# Side-chain changes in a minibinder for a YtkA-like protein

A methionine in a proline-rich loop marks this site on a YtkA-like domain-containing protein from Campylobacterales. Most of the remaining site lies on strands, which a 72-residue minibinder meets with two helices and their connecting loop.

Target sequence: MKSKFILVAMLLASLSFGAAWEQSASVQNIKAAVSSNKPLVVGRNELVVTLKQQNKPIENAVVEVKAFMPAMPGMPAMESRGKAVRQGHGSYKTTVSLDMRGTWQLHIFVTTKEGKKYRLKTSATI

Starting binder: SALREFLREVREMLMRIRYALLYYEREMRRRRERGLGPEEYHEDTEQEYSPEELEEMMGKAFETILRRFLAA

Predicted complex (target, then binder):
Amino acid sequence: MKSKFILVAMLLASLSFGAAWEQSASVQNIKAAVSSNKPLVVGRNELVVTLKQQNKPIENAVVEVKAFMPAMPGMPAMESRGKAVRQGHGSYKTTVSLDMRGTWQLHIFVTTKEGKKYRLKTSATI
Amino acid sequence: SALREFLREVREMLMRIRYALLYYEREMRRRRERGLGPEEYHEDTEQEYSPEELEEMMGKAFETILRRFLAA
Repeated sequence: MKSKFILVAMLLASLSFGAAWEQSASVQNIKAAVSSNKPLVVGRNELVVTLKQQNKPIENAVVEVKAFMPAMPGMPAMESRGKAVRQGHGSYKTTVSLDMRGTWQLHIFVTTKEGKKYRLKTSATI
Repeated sequence: SALREFLREVREMLMRIRYALLYYEREMRRRRERGLGPEEYHEDTEQEYSPEELEEMMGKAFETILRRFLAA
């Protein structure tokens, strides 16, 4: 019975109930949710990364987000990096510039306080 | 028109995926030349998404583009 409530809650969250935009990523036992309280726009976007390991917040990590769009004929590659500021409860806030419409690759680089490094991958389409 | 914009976004999405696959192929060739495996993390690793990751990204991008068209 609890699994039905969890599924419904996840479906409601995926409908952007608490955020205007959200994507998730995972690697090994690390999960990240990347979100924004506003619809993503061309230009600067403030993102919050929430990190969990085995359902426990990852505290005191160093977090950086890289937004990348590969080069195409007539368009150079575009890249924006944002080092995140710790917000508590496993949340980290940063800003990246998404300077054109299209699909951006989002890399989330995490260095834990123990020095372990992870890269999580997701995307944003604006 | 909304349809014209939708078709433009789909074409651009497909072009982005094509060039991401070319980046992936280049990086895999470069790693083979160095004797490295495809899954090893490095600070200097390029932004290669595997074909499976690109398929997932394409699906999410198309869903977003379609929602914009249907909302127009």

Every structure and every effect on binding here comes from computation, not experiment. Each step makes one change to the incumbent, the best design so far. Changed residues belong to the binder, and the partners they touch belong to the target.

## Step 1: tyrosine 49 to phenylalanine

Loop residue Tyr49 rests against Gln105, His107 and Lys121 and hydrogen-bonds to the Leu106 and Thr122 backbones. Would phenylalanine strengthen the grip?

Result: Yes, predicted binding strengthens, and this becomes the incumbent. Phe49 loses the hydrogen bonds but extends the packing to Thr122, suggesting that the hydroxyl is dispensable.

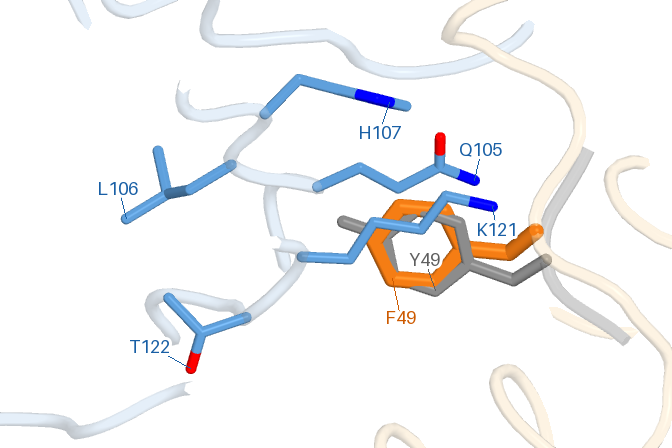
Tyrosine 49 (gray) to phenylalanine (orange), with target Gln105, His107, Lys121 and Thr122 in blue. Each close-up shows one of several predicted models, with close polar atoms joined by dashes; the discussion ignores those that don't recur across predictions.

## Step 2: phenylalanine 49 to histidine

Phe49 lies against Gln105, His107, Lys121 and Thr122. What verdict would you give histidine?

Result: Unfavourable; computed binding goes down. His49 hydrogen-bonds to Gln105, His107 and the Thr122 backbone, perhaps without repaying the cost of shedding water.

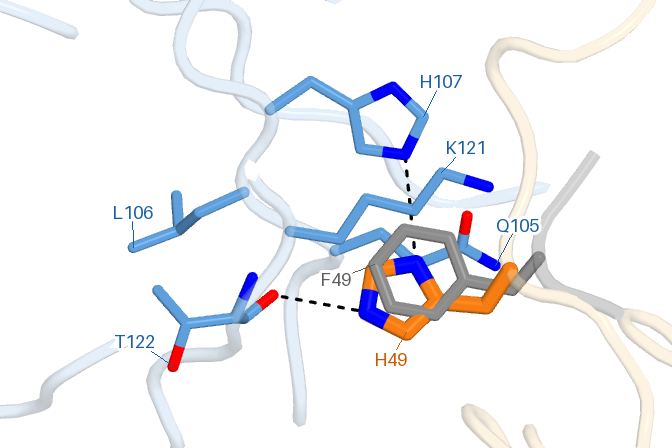
Phenylalanine 49 to histidine, beside target Gln105, His107 and Thr122.

## Step 3: glutamate 46 to glutamine

In the binder's loop, Glu46 forms salt bridges with Lys66 and Arg81. Is removing its charge bad news?

Result: No, the prediction is neutral, and the incumbent stays. Gln46 only grazes Arg119, so those bridges seem to add little.

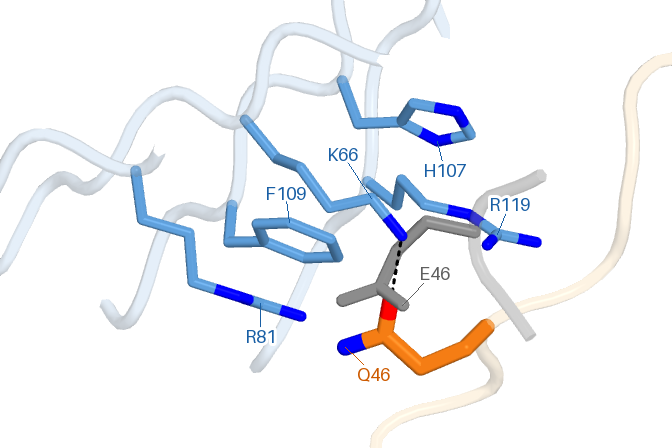
Glutamate 46 to glutamine, with target Lys66, Arg81 and Arg119.

## Step 4: threonine 64 to tyrosine

Thr64, on the second helix, sits against Thr125. Does the tyrosine variant hold on more tightly?

Result: Seemingly not; its modelled grip loosens. Tyr64 still meets Thr125, but binder Arg68 leaves Ile126, possibly displaced by the bulky ring.

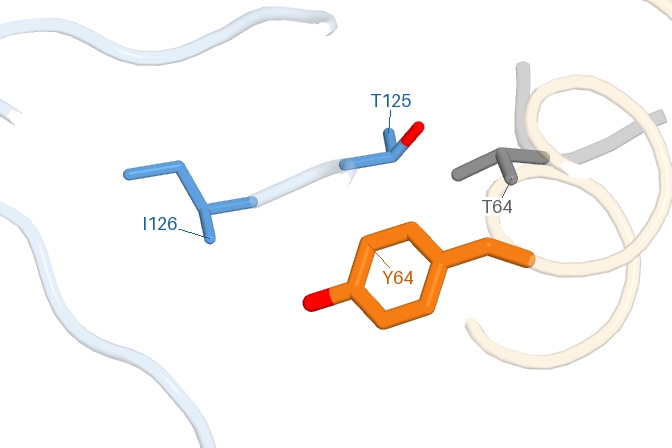
Threonine 64 to tyrosine, near target Thr125 and Ile126.

## Step 5: alanine 20 to tryptophan

Ala20, on the first helix, lightly brushes Pro70 and Gln105. Would tryptophan strengthen binding?

Result: No, it weakens the predicted grip. Trp20 presses on Pro70, Thr103 and Gln105, while binder Ala61 loses Thr103. The indole may act as a wedge.

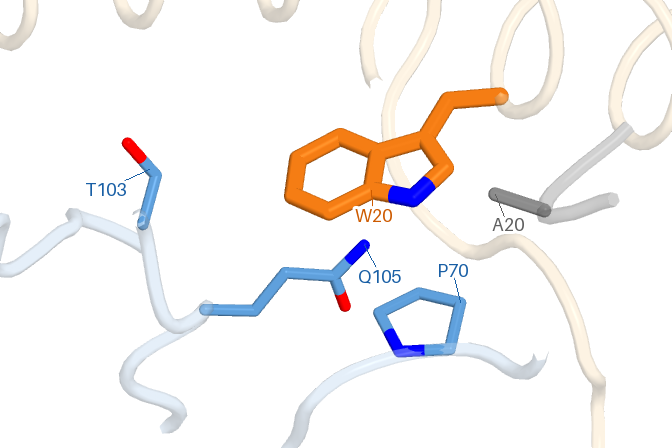
Alanine 20 to tryptophan, with target Pro70, Thr103 and Gln105.

## Step 6: threonine 64 to glutamine

Thr64 contacts Thr125. How would you judge the longer glutamine?

Result: Very unfavourable; computed binding drops sharply. Gln64 merely skims Trp21, Gln23 and Thr125, and binder Lys60 loses its hydrogen bond to Gln23. Compact threonine probably fits more snugly.

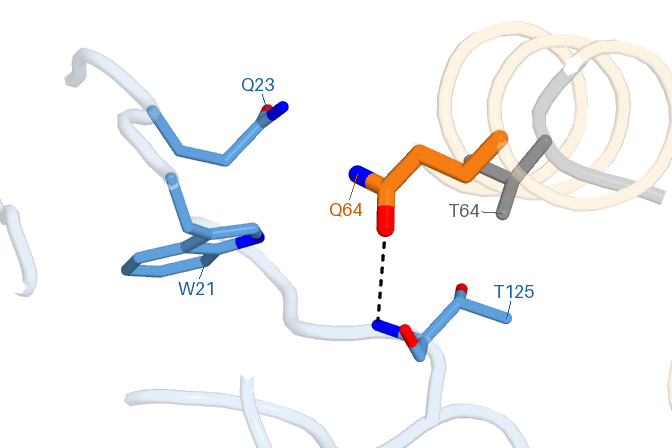
Threonine 64 to glutamine, near target Trp21, Gln23 and Thr125.

## Step 7: glutamate 46 to leucine

Glu46 pairs with the positive Lys66 and Arg81. Is a nonpolar replacement bad news?

Result: No, expected binding is about level, and Glu46 stays. Leu46 gives up the bridges and makes a backbone hydrogen bond to Lys121. The charge again looks optional.

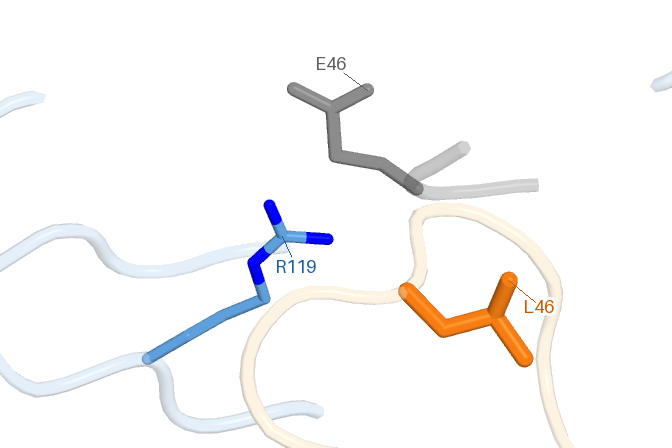
Glutamate 46 to leucine near target Arg119, with the old binder laid onto the new pose.

## Step 8: alanine 61 to histidine

Ala61, on the second helix, tucks against Thr103. Does the histidine variant hold more tightly?

Result: Seemingly not; its predicted hold weakens. His61 hydrogen-bonds to Thr103 and touches Thr125 too, but its bulk may keep the helix from settling close.

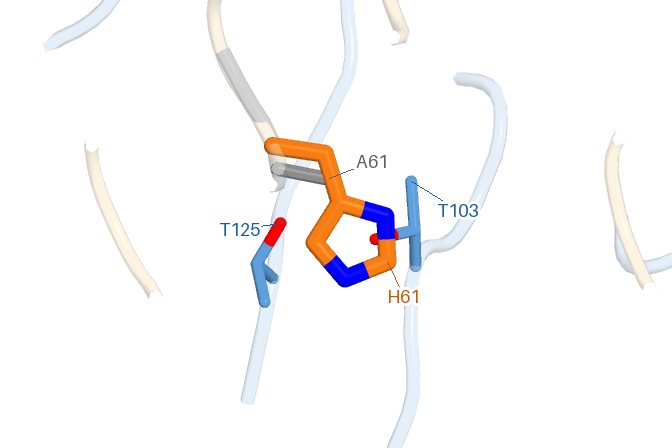
Alanine 61 to histidine, beside target Thr103 and Thr125.

## Step 9: phenylalanine 49 to glutamate

The Phe49 ring touches Gln105, His107, Lys121 and Thr122. Would glutamate strengthen the grip?

Result: No, modelled binding stays roughly where it was, and Phe49 remains. Glu49 keeps most of the packing and hydrogen-bonds to His107, while binder Glu48 gains a salt bridge with Arg119. These polar gains may offset the missing ring.

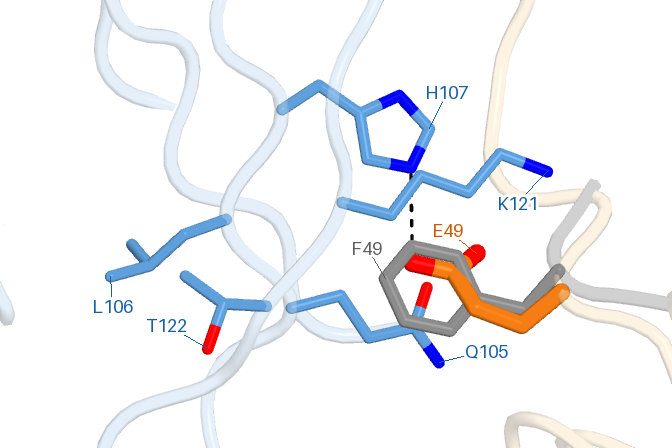
Phenylalanine 49 to glutamate, with target Gln105, His107 and Lys121.

## Step 10: arginine 16 to asparagine

From the first helix, Arg16 lies along Met69 and Met72 and hydrogen-bonds to the Pro70 backbone. What verdict does asparagine earn?

Result: Favourable; predicted binding goes up, and the change is kept. Asn16 bonds to the Thr103 backbone instead. A short amide may lose less freedom on binding than flexible arginine.

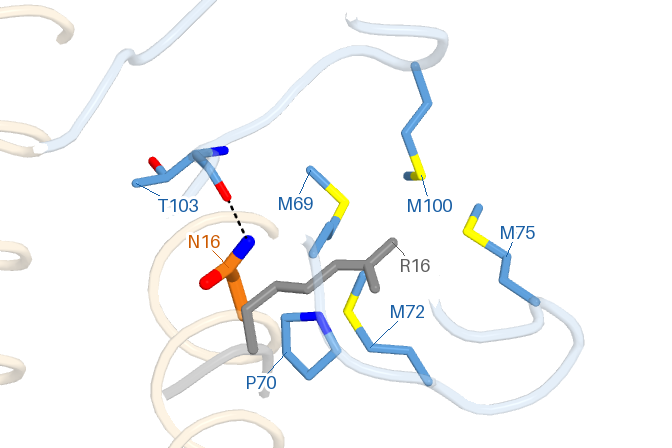
Arginine 16 to asparagine, among target Met69, Pro70, Met72 and Thr103.

## Step 11: methionine 57 to serine

Met57, on the second helix, spans Thr103, Gln105 and Ser123. Frankly, is serine bad news?

Result: Yes, computed binding suffers. Ser57 scarcely reaches Ser123, and binder Ala61 loses Thr103. The shorter side chain probably leaves a gap.

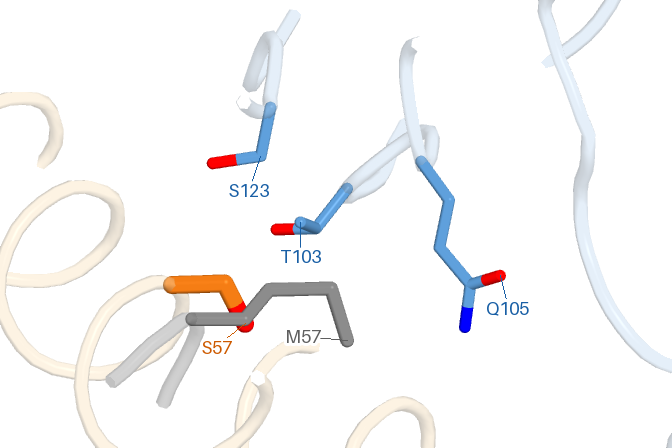
Methionine 57 to serine, facing target Thr103, Gln105 and Ser123.

## Step 12: glutamate 12 to aspartate

Glu12, on the first helix, just brushes Arg101. Does the aspartate variant hold on more tightly?

Result: Seemingly not; its predicted grip stays similar, and the incumbent stands. Asp12 has no lasting target contact, suggesting a peripheral position.

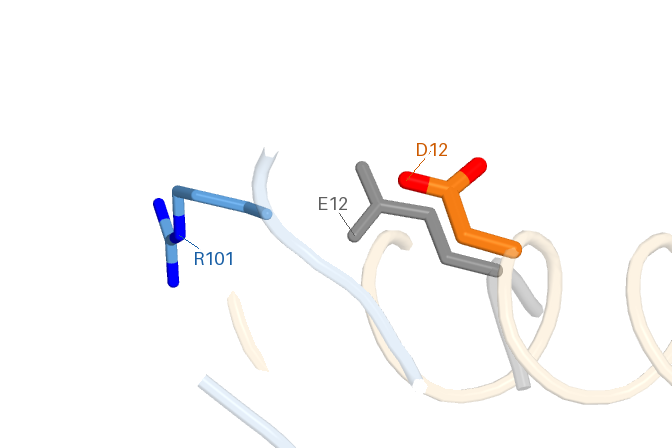
Glutamate 12 to aspartate, near target Arg101.

## Step 13: aspartate 44 to proline

Loop residue Asp44 hydrogen-bonds through its backbone to Arg119. Would proline strengthen binding?

Result: No, the modelled grip weakens. Pro44 makes no persistent contact, and its ring may restrict the loop to a less suitable shape.

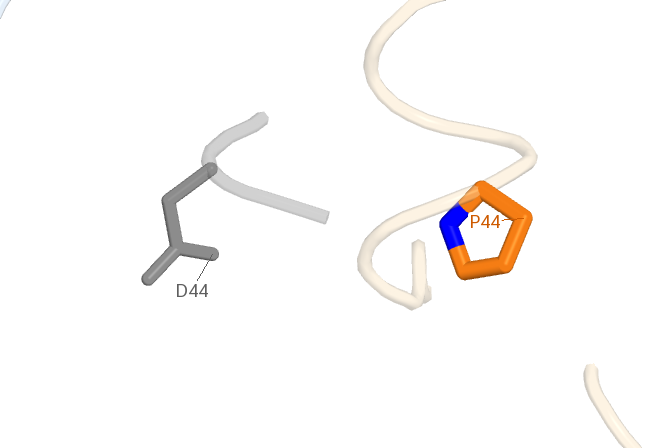
Aspartate 44 to proline, with the old binder overlaid on the new pose and no target residue close enough to draw.

## Step 14: aspartate 44 to threonine

The incumbent retains Asp44 and its backbone bond to Arg119. What is your verdict on threonine?

Result: Neutral; predicted binding is flat, so Asp44 stays. Thr44 also loses the bond, while binder Glu46 gains bridges to Lys66 and Arg81. The lost bond alone therefore seems unlikely to explain proline's penalty.

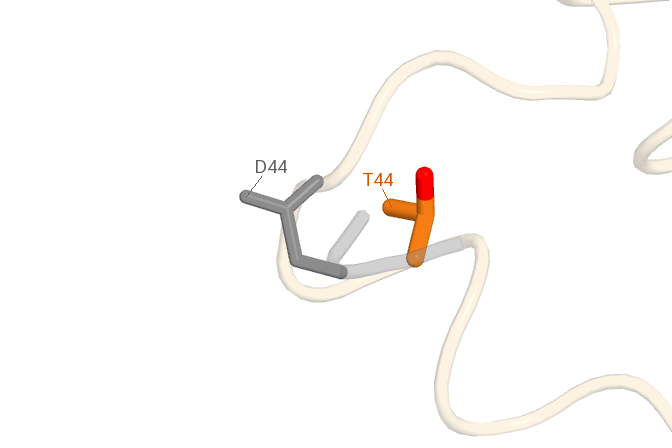
Aspartate 44 to threonine, with the old binder overlaid on the new pose and no target residue within drawing range.

## Step 15: lysine 60 to glutamine

Lys60, on the second helix, now only skims Gln23, Ser24, Thr122 and Ser123. Is glutamine bad news?

Result: No, the computed effect is neutral, and Lys60 stays. Gln60 hydrogen-bonds to Gln23, Thr122 and Ser123, perhaps merely replacing bonds to water.

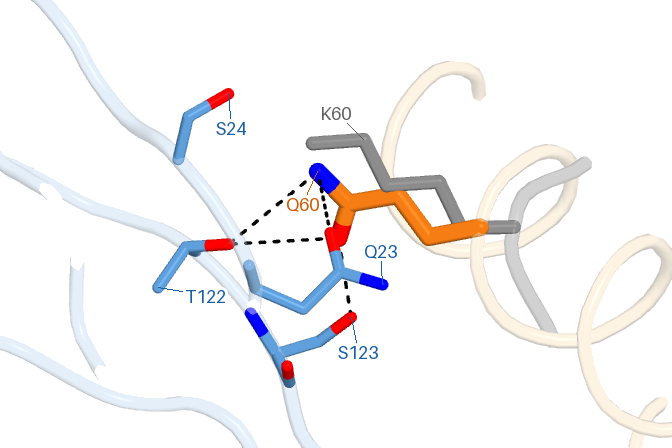
Lysine 60 to glutamine, with target Gln23, Ser24, Thr122 and Ser123.

## Step 16: leucine 54 to tyrosine

Leu54, on the second helix, makes glancing contact with Gln105. Does the tyrosine variant hold more firmly?

Result: Seemingly not; its predicted grip loosens greatly. Tyr54 hydrogen-bonds to Gln105, but binder Asn16 loses its bond to Thr103. The larger ring may shift how the helices sit.

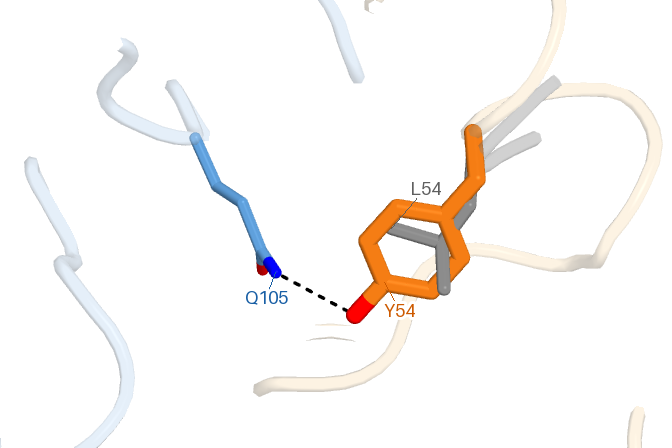
Leucine 54 to tyrosine, beside target Gln105.

## Step 17: alanine 20 to tryptophan, alongside Asn16

Ala20 still grazes Pro70 and Gln105. Would tryptophan strengthen binding now that the binder carries Asn16?

Result: No, modelled binding falls steeply. Trp20 contacts Pro70, Thr103, Trp104 and Gln105, but binder Asn16 and Ala61 both lose Thr103, again suggesting crowding.

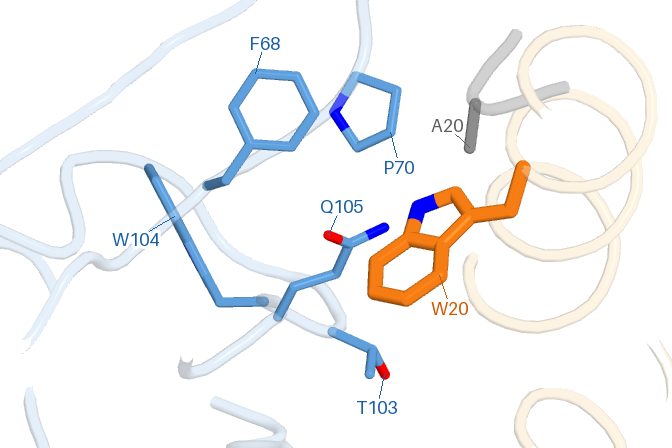
Alanine 20 to tryptophan, among target Pro70, Thr103, Trp104 and Gln105.

## Step 18: alanine 61 to asparagine

Ala61 now nestles against both Thr103 and Thr125. What verdict would you give asparagine?

Result: Strongly unfavourable; expected binding is far lower. Asn61 hydrogen-bonds to both threonines, yet binder Thr64 loses Thr125. As with histidine, a larger polar group seems to spoil a close fit.

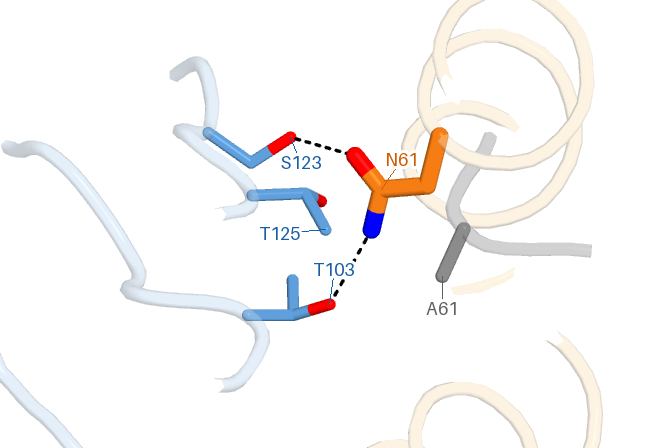
Alanine 61 to asparagine, with target Thr103, Ser123 and Thr125.

## Step 19: glutamate 48 to proline

Loop residue Glu48 hydrogen-bonds through its backbone to Lys121. Is proline bad news here?

Result: No, good news: predicted binding rises, and the change is kept. Pro48 preserves that bond, while binder Glu46 gains bridges to Lys66 and Arg81 and contact with Phe109. Proline may steady the loop in its bound shape.

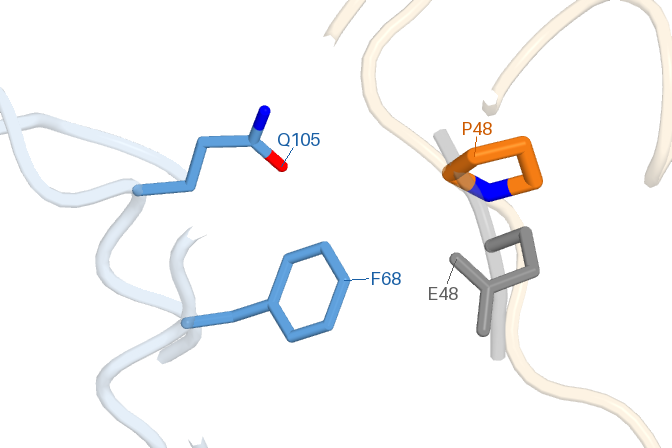
Glutamate 48 to proline, with target Phe68 and Gln105.

## The best design

The best design combines tyrosine 49 to phenylalanine, arginine 16 to asparagine and glutamate 48 to proline. It is predicted to bind far better than the start, and its interface is modelled with confidence.

Final binder: SALREFLREVREMLMNIRYALLYYEREMRRRRERGLGPEEYHEDTEQPFSPEELEEMMGKAFETILRRFLAA

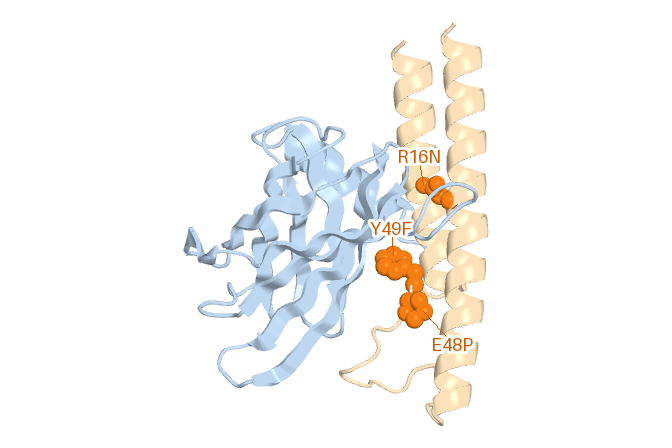
The final complex, with the target pale blue, the binder pale orange and the changed side chains as orange spheres.

## What this target wants

The predictions favour close packing on the target's strands. Binder Met57 supplies a long nonpolar side chain across Thr103, Gln105 and Ser123, while small Ala61 and compact Thr64 fit against Thr125. Binder position 49 does best with phenylalanine against Gln105, His107 and Lys121, although glutamate does about as well. Asparagine suits position 16, where it reaches the Thr103 backbone, and proline suits position 48.

Binder Met15, Tyr19 and Tyr23 cover the target loop around Met72, and binder Glu5 and Glu53 pair with Arg101 and Lys121 respectively, but no step tests these positions. The changes tried at binder positions 12, 46 and 60 make little predicted difference.

In the binder, the predictions argue against large rings at 20, 54 and 64, glutamine at 64, larger polar residues at 61, serine at 57, histidine at 49 and proline at 44. A new hydrogen bond seems a poor trade when it disturbs neighbouring contacts with target Thr103 or Thr125.